# Antibody variants against a DUF1902 domain-containing protein

The target was a DUF1902 domain-containing protein, and the sequence used may represent a single domain of it. Its site combined a set of strands with neighbouring helices and presented both nonpolar and charged side chains.

Target sequence: MSVKNRLDRINPPYIVEVICDTENNETWWVGTCDKLRLATEGQTYEELQQRVWEIAPEMHELQGYGKESDNIRISFIQTESHHEHQRLEM

The starting binder was an antibody Fv: VH: QVQLQQSGPRLVRPSQTLSLTCAISGDSISESYFYWSWIRQSPSRGLEWLGRTFAPKSGWDDYAVSVKSRITVNPDTSRNQFTLQLNSVTPEDTALYYCARQRPYQFYYGNLFDYWGQGTLVTVSS VL: QSALTQPASVSGSPGQSITISCTGTSSDIGNLRGVSWYQQHPDKAPKVLLYEDSKRASGVSSRFSGSKSGNTASLTISGLQAEDQADYHCSSALNGIQVVFGGGTKLTVL

This is the structural model for those sequences.
């Protein structure tokens, strides 16, 4: 069993679901984390990830799971259907 | 065009519950990835954020520390609206109440309330 | 007492530039938390002017500009016009959830 698999058992990562949203010809990347009750967005995927990392430690403490200084782990997951993927590449 | 239309009583007696409704047109509360907030304004405290709801995720509500024990903000997705309930009011809850749409990324890089209701002046008095 | 400090009032003449300050702490403005600015005319709801310190909301004149240094954000209005007479509010975040506002500034155009 890998070190990463053991960390997931002992210190499971927060899961951030990522979606690409478009409104009024503007594109946003939206990230949500159910456990942290976190929602944020960015103009790029990289900006979204940066904003999640800047918010999640505070949400971790505010939700009562620990301290802001804890070494939290985050997994970013984007799920697309075949048809969503085809539409986004157009 | 997104519009927020408020309704609710303008006079509430001390110890009762203040209840306000904000109806949304031009956007869907259930399908949009926005927060929906209540903000109040008084001469003594200025603008004061009270709380918010995030309808795409059940139970996603956040409240200001000062009112957390007394406040509930609920979405009503079937009517495309959201509500404020503030329990056990006192005269210090007299204020002009606004509903507003809040973009989620604003928590860290800024607070953006881009659409506001018309305001409801609520007086708490015997 | 508001969490962010603004001057109670400022004044200027048409055509002048004025600046409104908004001072917080290292826990809000000084912690990379974005600042938003709102204009409020009498008997009207606030209207967003700026967000993320200096970005203009859609339809807002380039006469409105913003900046931030340390724990202080600034709204500058150039080419002052009579319709700029209003209350101005700054806003930031205290933590990952809590929204805070300044006490507001009444701008008078003389």
């Amino acid at each position: 069993m890998s070190v990463k698999n053991r960390l997931d058992r002992i210190n499971p990562p927060y899961i951030v679901e990522v979606i690409c949203d478009t409104e009024n010809n503007e594109t946003w990347w939206v990230g949500t984390c159910d456990k942290l009750r976190l929602a944020t967005e960015g103009q790029t995927y990289e900006e979204l990830q940066q904003r999640v990392w800047e918010i999640a430690p505070e949400m971790h403490e505010l939700q009562g799971y620990g301290k802001e200084s804890d070494n939290i782990r985050i997994s970013f997951i984007q799920t697309e259907s075949h048809h969503e993927h085809q539409r986004l590449e157009m | 065009q997104v519009q927020l239309q408020q309704s609710g009583p303008r006079l509430v007696r001390p110890s009762q519950t203040l209840s306000l409704t904000c109806a949304i047109s031009g956007d869907s509360i259930s399908e949009s990835y926005f927060y929906w907030s209540w903000i109040r304004q008084s001469p003594s405290r200025g603008l004061e954020w009270l709380g918010r709801t995030f309808a795409p995720k059940s139970g996603w509500d956040d409240y200001a520390v000062s009112v957390k024990s007394r406040i509930t903000v609920n979405p009503d997705t079937s009517r495309n609206q959201f509500t404020l309930q503030l329990n056990s009011v006192t005269p210090e809850d007299t204020a002009l109440y606004y509903c507003a749409r809040q973009r989620p990324y604003q928590f860290y890089y800024g607070n953006l309330f881009d659409y506001w209701g018309q305001g409801t002046l609520v007086t708490v008095s015997s | 007492q508001s969490a962010l400090t603004q001057p109670a009032s400022v004044s200027g003449s048409p055509g002048q530039s004025i600046t409104i300050s908004c001072t917080g702490t290292s826990s809000d403005i000084g912690n990379l938390r974005g600042v938003s600015w709102y204009q409020q005319h009498p008997d009207k709801a606030p209207k967003v002017l700026l967000y993320e310190d200096s970005k203009r909301a859609s339809g807002v004149s380039s006469r409105f500009s913003g900046s931030k240094s340390g724990n202080t954000a600034s709204l500058t209005i150039s080419g002052l016009q009579a319709e700029d007479q209003a209350d101005y509010h700054c806003s930031s975040a205290l933590n990952g959830i809590q929204v805070v506002f300044g006490g507001g500034t009444k701008l008078t155009v003389l």

All structures and binding effects described here were computed by prediction, and none was measured. Residues are numbered sequentially along each chain, without an antibody numbering scheme.

In the starting model, CDR-H1 and CDR-H2 lay against the target's strands around Ile19, Thr32 and Ala39. CDR-H3 reached from the strands to the helix bearing target Arg51, Glu54 and Ile55, while the light chain met target Arg51, Glu58, Met59 and Leu62. Each candidate was made from the best design so far and compared with it.

1. Heavy-chain R103W replaced a CDR-H3 arginine that formed a salt bridge with target Glu41. Predicted binding was weaker, and the starting design was kept. The complex could not be modelled reliably, so the tryptophan's contacts were unknown. The loop in its starting form may have relied on the charge pair to hold its position.

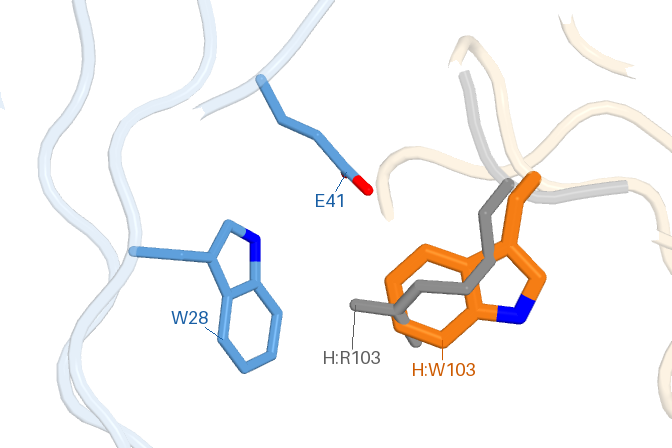
Heavy-chain R103W is shown near target Trp28 and Glu41, with the old side chain in gray, the new one in orange and target residues in blue. These views use one predicted model apiece and draw its polar contacts as dashes; the text goes by what most predictions agree on, which may be fewer bonds.

2. Heavy-chain Y33F removed the hydroxyl from a CDR-H1 tyrosine resting on target Ile19, Val30 and Thr32. The prediction was essentially unchanged, and the mutation was not retained. Phenylalanine covered the same residues, although heavy-chain Pro104 lost contact with target Glu41. The hydroxyl probably added little on this largely nonpolar patch.

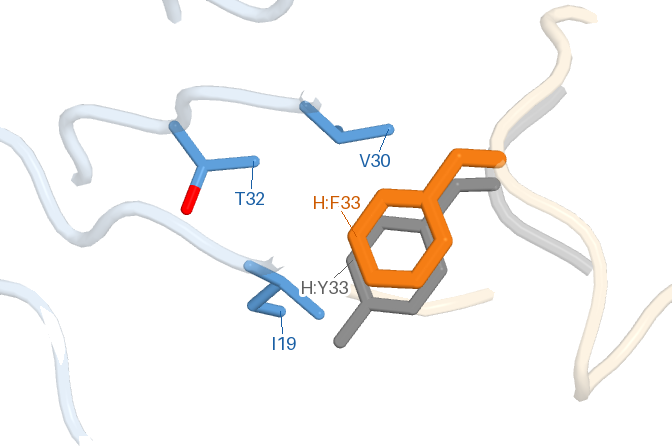
Heavy-chain Y33F is shown with target Ile19, Val30 and Thr32.

3. Heavy-chain R103V put a short, branched side chain in place of the arginine paired with target Glu41. This candidate came out far behind the starting design in the prediction. No dependable binding geometry emerged. Valine and tryptophan differ greatly in size but are both uncharged, which suggested that losing the salt bridge mattered in this version of CDR-H3.

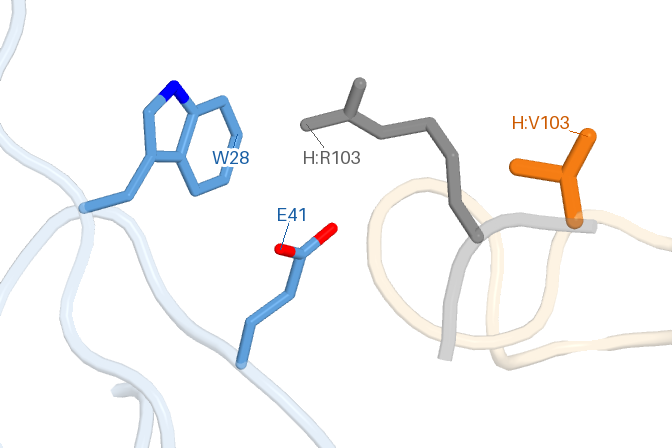
Heavy-chain R103V appears beside target Trp28 and Glu41.

4. Heavy-chain F54L and R103Y were made together. Phe54 in CDR-H2 had lain against target Thr32 and Ala39, and heavy-chain Arg103 had paired with target Glu41. The combination was predicted to weaken binding and was dropped. The antibody's placement was too uncertain to assign new contacts. Loss of the flat ring, loss of the charge or both could have been responsible.

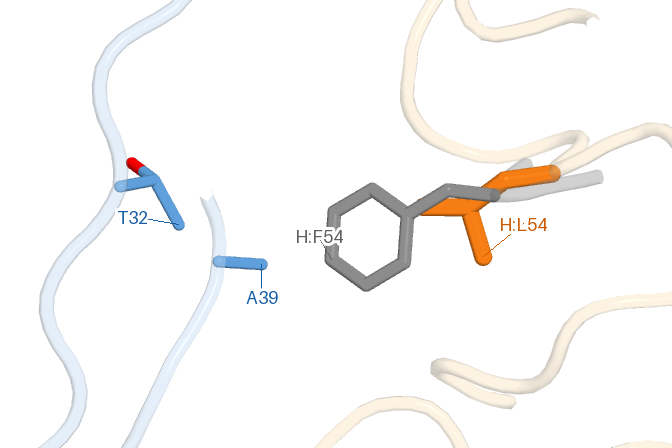
Heavy-chain F54L is shown with target Thr32 and Ala39.

5. Heavy-chain Y108R changed a CDR-H3 tyrosine that leaned on Glu54 and Ile55 in the target's helix. Predicted binding was stronger, and this candidate became the best design so far. The arginine only grazed target Glu54, so direct contacts did not explain the gain. Removing the tyrosine ring may have eased the loop's fit, and a polar side chain was plausibly at home beside the acidic residue.

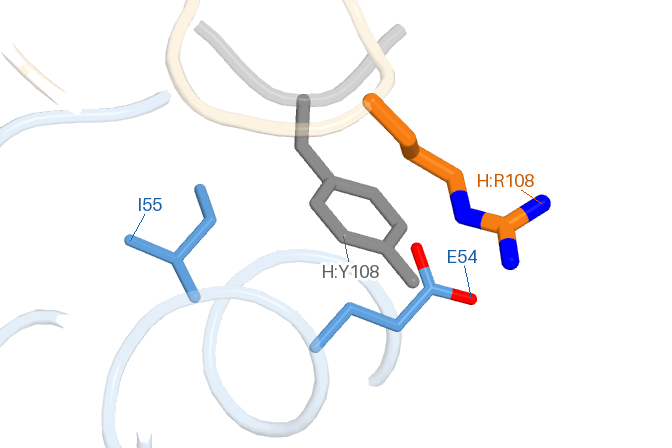
Heavy-chain Y108R is drawn with target Glu54 and Ile55.

6. Heavy-chain F107Y was combined with light-chain R33W. Both original residues met target Glu58, the CDR-H3 phenylalanine through packing and the CDR-L1 arginine through a salt bridge. Predicted binding was much weaker, so candidate 5 stayed in place. The tyrosine lay against target Arg51 and Glu54, while the tryptophan touched Glu58 without pairing with its charge. Heavy-chain Tyr35 and Pro104 lost their respective contacts with target Ala39 and Thr40, and light-chain Lys55 was no longer near the similarly charged target Arg51. The added bulk may have shifted the antibody on the site, though neither mutation could be blamed alone.

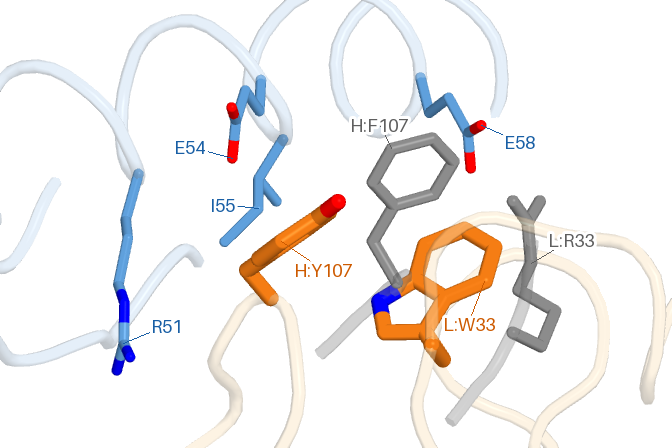
Heavy-chain F107Y and light-chain R33W are shown with target Arg51, Glu54, Ile55 and Glu58, with the previous binder superimposed on the new pose.

7. Heavy-chain D61S replaced a CDR-H2 aspartate whose backbone formed a hydrogen bond with target Arg37. The candidate came out ahead in the prediction, and D61S was carried forward with Y108R. Serine kept the backbone bond while its neighbours adjusted: heavy-chain Ser58 gained a hydrogen bond to target Asp34, and heavy-chain Lys57 moved its packing from target Asp34 to Glu17. Heavy-chain Trp60 gained contact with target Ala39 and lost it with Cys33. The salt bridge between light-chain Glu52 and target Arg51 was also lost. Removing a negative charge may have let CDR-H2 settle more comfortably near the target's acidic Glu17 and Asp34.

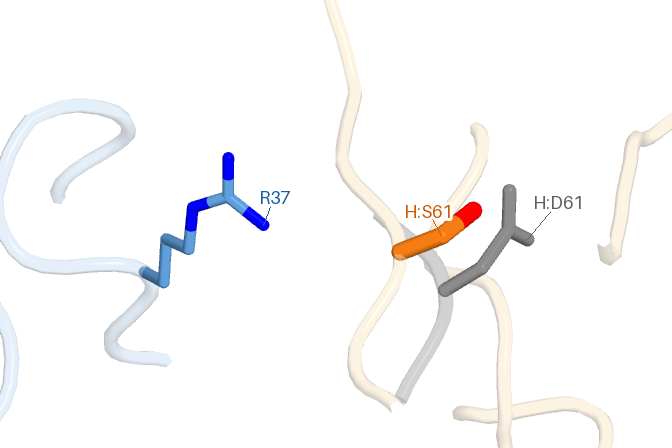
Heavy-chain D61S appears beside target Arg37.

8. Heavy-chain Y105G and F107A removed two aromatic rings from CDR-H3. Tyr105 had packed against target Thr40 and Ile55 and made backbone hydrogen bonds with Thr40 and Glu41, while heavy-chain Phe107 had rested on target Arg51. The pair was predicted to strengthen binding, and both mutations joined the best design so far. The glycine formed a backbone-to-backbone hydrogen bond with target Ala39, and the alanine only brushed target Glu58. Between them, heavy-chain Gln106 gained hydrogen bonds to the backbone of target Arg37 and Ala39 and settled against Ile55. A slimmer, more flexible loop probably allowed the glutamine to reach the strand, but the two mutations were not tested separately.

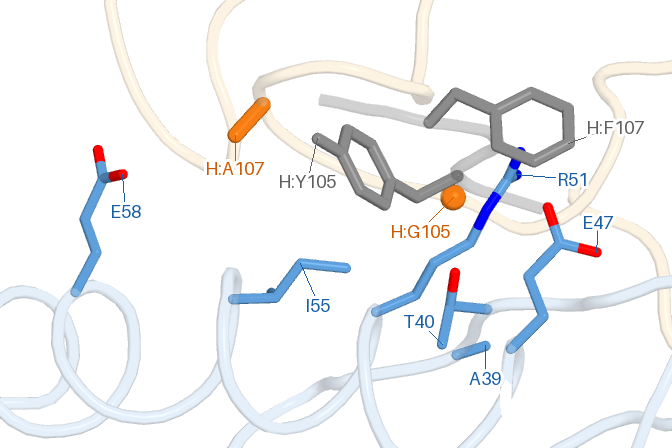
Heavy-chain Y105G and F107A are shown with target Ala39, Thr40, Glu47, Arg51, Ile55 and Glu58.

9. Heavy-chain P104H was paired with light-chain N95R. The CDR-H3 proline had lain along target Ala39, Thr40 and Glu41, and the CDR-L3 asparagine had touched target Leu62. In the prediction this candidate fell behind candidate 8 and was set aside. The histidine packed against target Glu41 and hydrogen-bonded to it, the arginine formed a salt bridge with target Glu68, and heavy-chain Ala107 reached target Ile55. However, heavy-chain Gly105 lost its backbone bond with target Ala39. Proline's rigidity may have supported that bond, although the light-chain mutation could also have contributed.

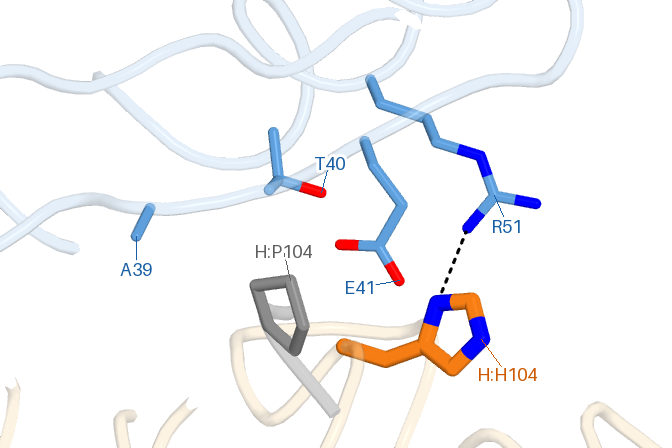
Heavy-chain P104H is drawn with target Ala39, Thr40, Glu41 and Arg51.

10. Heavy-chain Y33T shortened the CDR-H1 residue covering target Ile19, Val30 and Thr32. Predicted binding stayed about the same, and tyrosine was kept. Threonine reached only Val30 of that patch. Target Glu23 gained a salt bridge with heavy-chain Arg101 but also came near the negative charge of heavy-chain Asp27. Either the ring contributed little or the rearrangement made up for its loss.

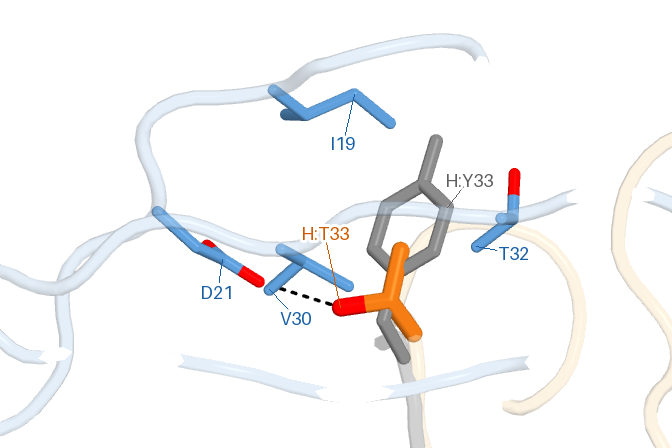
Heavy-chain Y33T is shown with target Ile19, Asp21, Val30 and Thr32.

11. Heavy-chain R108H replaced the arginine introduced earlier, which by now formed a salt bridge with target Glu54. The candidate came out level in the prediction and was not adopted. Histidine made only marginal contact with that glutamate. The salt bridge therefore seemed dispensable, consistent with the earlier gain having come largely from removing tyrosine.

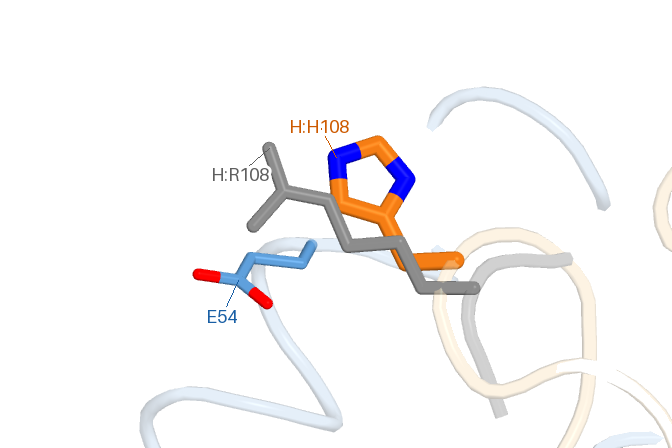
Heavy-chain R108H appears beside target Glu54.

12. Heavy-chain K57S removed a CDR-H2 lysine that lay against target Glu17 and paired with its charge. There was no clear change in predicted binding, so lysine remained. The new serine scarcely reached target Asp34, while the backbone of heavy-chain Ser58 gained a hydrogen bond to that aspartate. This bond may have offset the lost salt bridge.

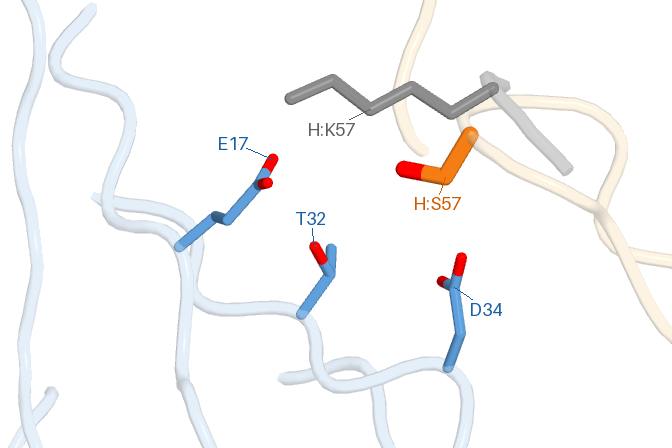
Heavy-chain K57S is drawn with target Glu17, Thr32 and Asp34.

13. Heavy-chain R103F and light-chain R33K replaced arginines that formed salt bridges with target Glu41 and Glu58, respectively. Predicted binding was comparable to that of candidate 8, and neither mutation was kept. Neither new side chain held a consistent contact with the target, and heavy-chain Asp62 lost its salt bridge with target Arg37. The contacts did not explain why losing heavy-chain Arg103 was tolerated here. Possibly the remodelled CDR-H3, held by hydrogen bonds to the target's backbone, depended less on it, but phenylalanine had not been tried in the original loop.

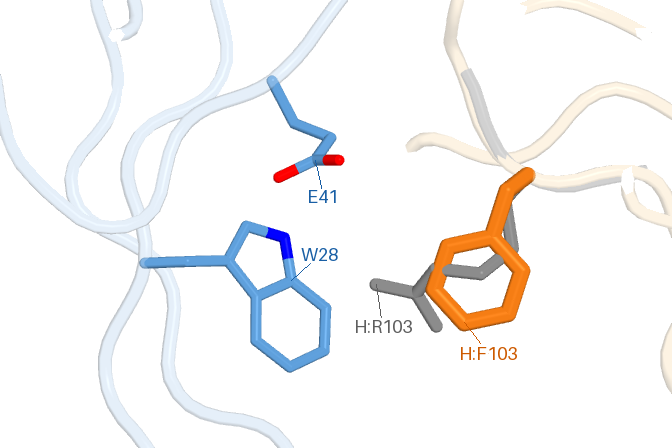
Heavy-chain R103F is shown with target Trp28 and Glu41.

14. Light-chain R33Q substituted a neutral amide for the CDR-L1 arginine paired with target Glu58. The mutation was predicted to leave binding much as it was and was not carried forward. Glutamine found no lasting partner on the target, while heavy-chain Arg103 added packing against target Glu41. The light-chain salt bridge appeared to contribute little, as is common when water competes for both charges.

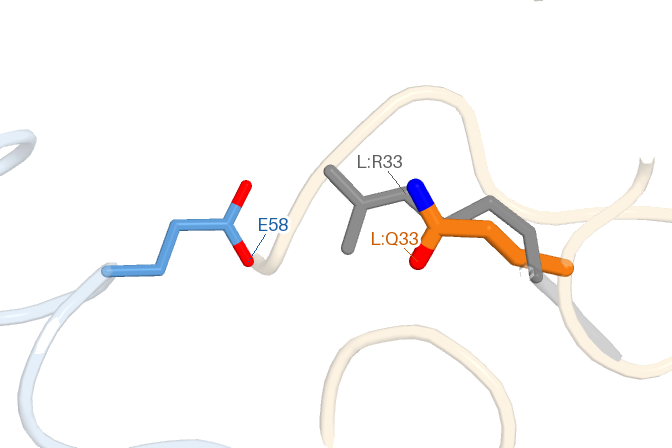
Light-chain R33Q appears beside target Glu58.

15. Heavy-chain Y109A trimmed a CDR-H3 tyrosine that rested on target Arg51 and hydrogen-bonded to Glu54. This candidate roughly tied with the best design so far in the prediction, and tyrosine stayed. Alanine had no persistent target contact. Heavy-chain Arg108 now packed against target Arg51 despite their like charges, and heavy-chain Asp62 lost its salt bridge with target Arg37. The neighbouring arginine may have partly replaced the ring's packing.

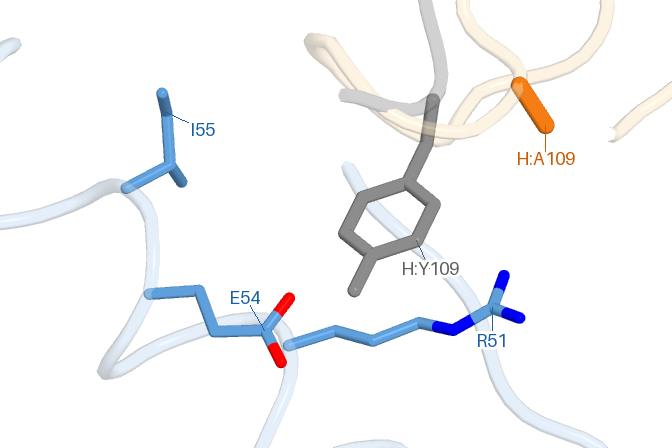
Heavy-chain Y109A is drawn with target Arg51, Glu54 and Ile55.

16. Heavy-chain F54Q put a polar side chain in place of the CDR-H2 ring lying on target Thr32 and Ala39. It was predicted to weaken binding greatly and was discarded. Glutamine only skimmed those residues, and heavy-chain Tyr33, Lys57 and Trp60 lost their packing against target Thr32, Glu17 and Ala39, respectively. Heavy-chain Ser58 gained packing against target Asp34, and heavy-chain Arg101 and Arg103 formed salt bridges with target Glu23, but these did not compensate. The phenylalanine probably both covered this patch of small side chains and helped seat the residues around it.

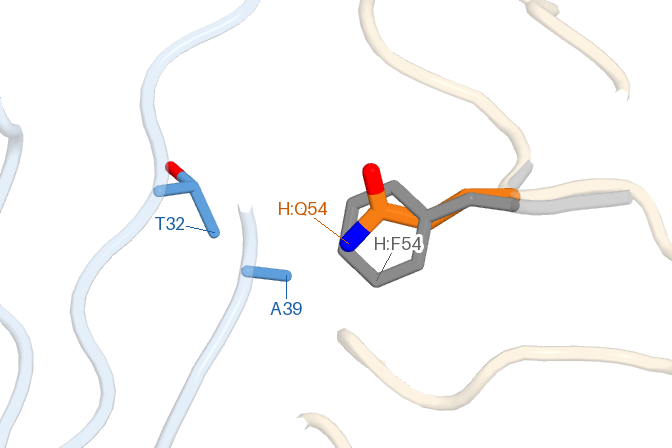
Heavy-chain F54Q is shown with target Thr32 and Ala39.

Candidate 8 was the best design overall, with predicted binding much stronger than that of the start and a confidently modelled interface. It carried heavy-chain D61S, Y105G, F107A and Y108R, with the light chain unchanged.

Final sequence: VH: QVQLQQSGPRLVRPSQTLSLTCAISGDSISESYFYWSWIRQSPSRGLEWLGRTFAPKSGWSDYAVSVKSRITVNPDTSRNQFTLQLNSVTPEDTALYYCARQRPGQARYGNLFDYWGQGTLVTVSS VL: QSALTQPASVSGSPGQSITISCTGTSSDIGNLRGVSWYQQHPDKAPKVLLYEDSKRASGVSSRFSGSKSGNTASLTISGLQAEDQADYHCSSALNGIQVVFGGGTKLTVL

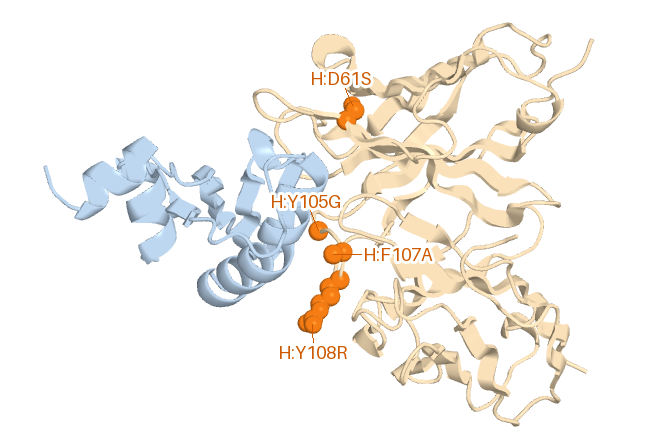
The whole final complex is shown with the target in pale blue, the binder in pale orange and the side chains that differ from the start as orange spheres.

Against this target, the predictions favored a nonpolar ring at heavy-chain position 54, over target Thr32 and Ala39, and a small, neutral serine at heavy-chain position 61. Heavy-chain Trp60 packed broadly alongside them, although it was never varied. In CDR-H3 they favored glycine at 105 together with alanine at 107, an arrangement in which Pro104, Gly105 and Gln106 lay along the target's strand and the latter two bonded to its backbone. At heavy-chain position 108, arginine was preferred to tyrosine, and histidine served about as well. Arginine opposite target Glu41 was the safest choice at heavy-chain position 103, though phenylalanine was tolerated in a double mutant of the remodelled loop.

Heavy-chain positions 33, 57 and 109 and light-chain position 33 each accepted a smaller side chain with little change in predicted binding. The predictions argued against a polar residue such as glutamine at heavy-chain position 54, and against the paired enlargements of heavy-chain 107 with light-chain 33 and of heavy-chain 104 with light-chain 95. They favored preserving the packing and backbone hydrogen bonds on the target's strands over adding salt bridges at the rim.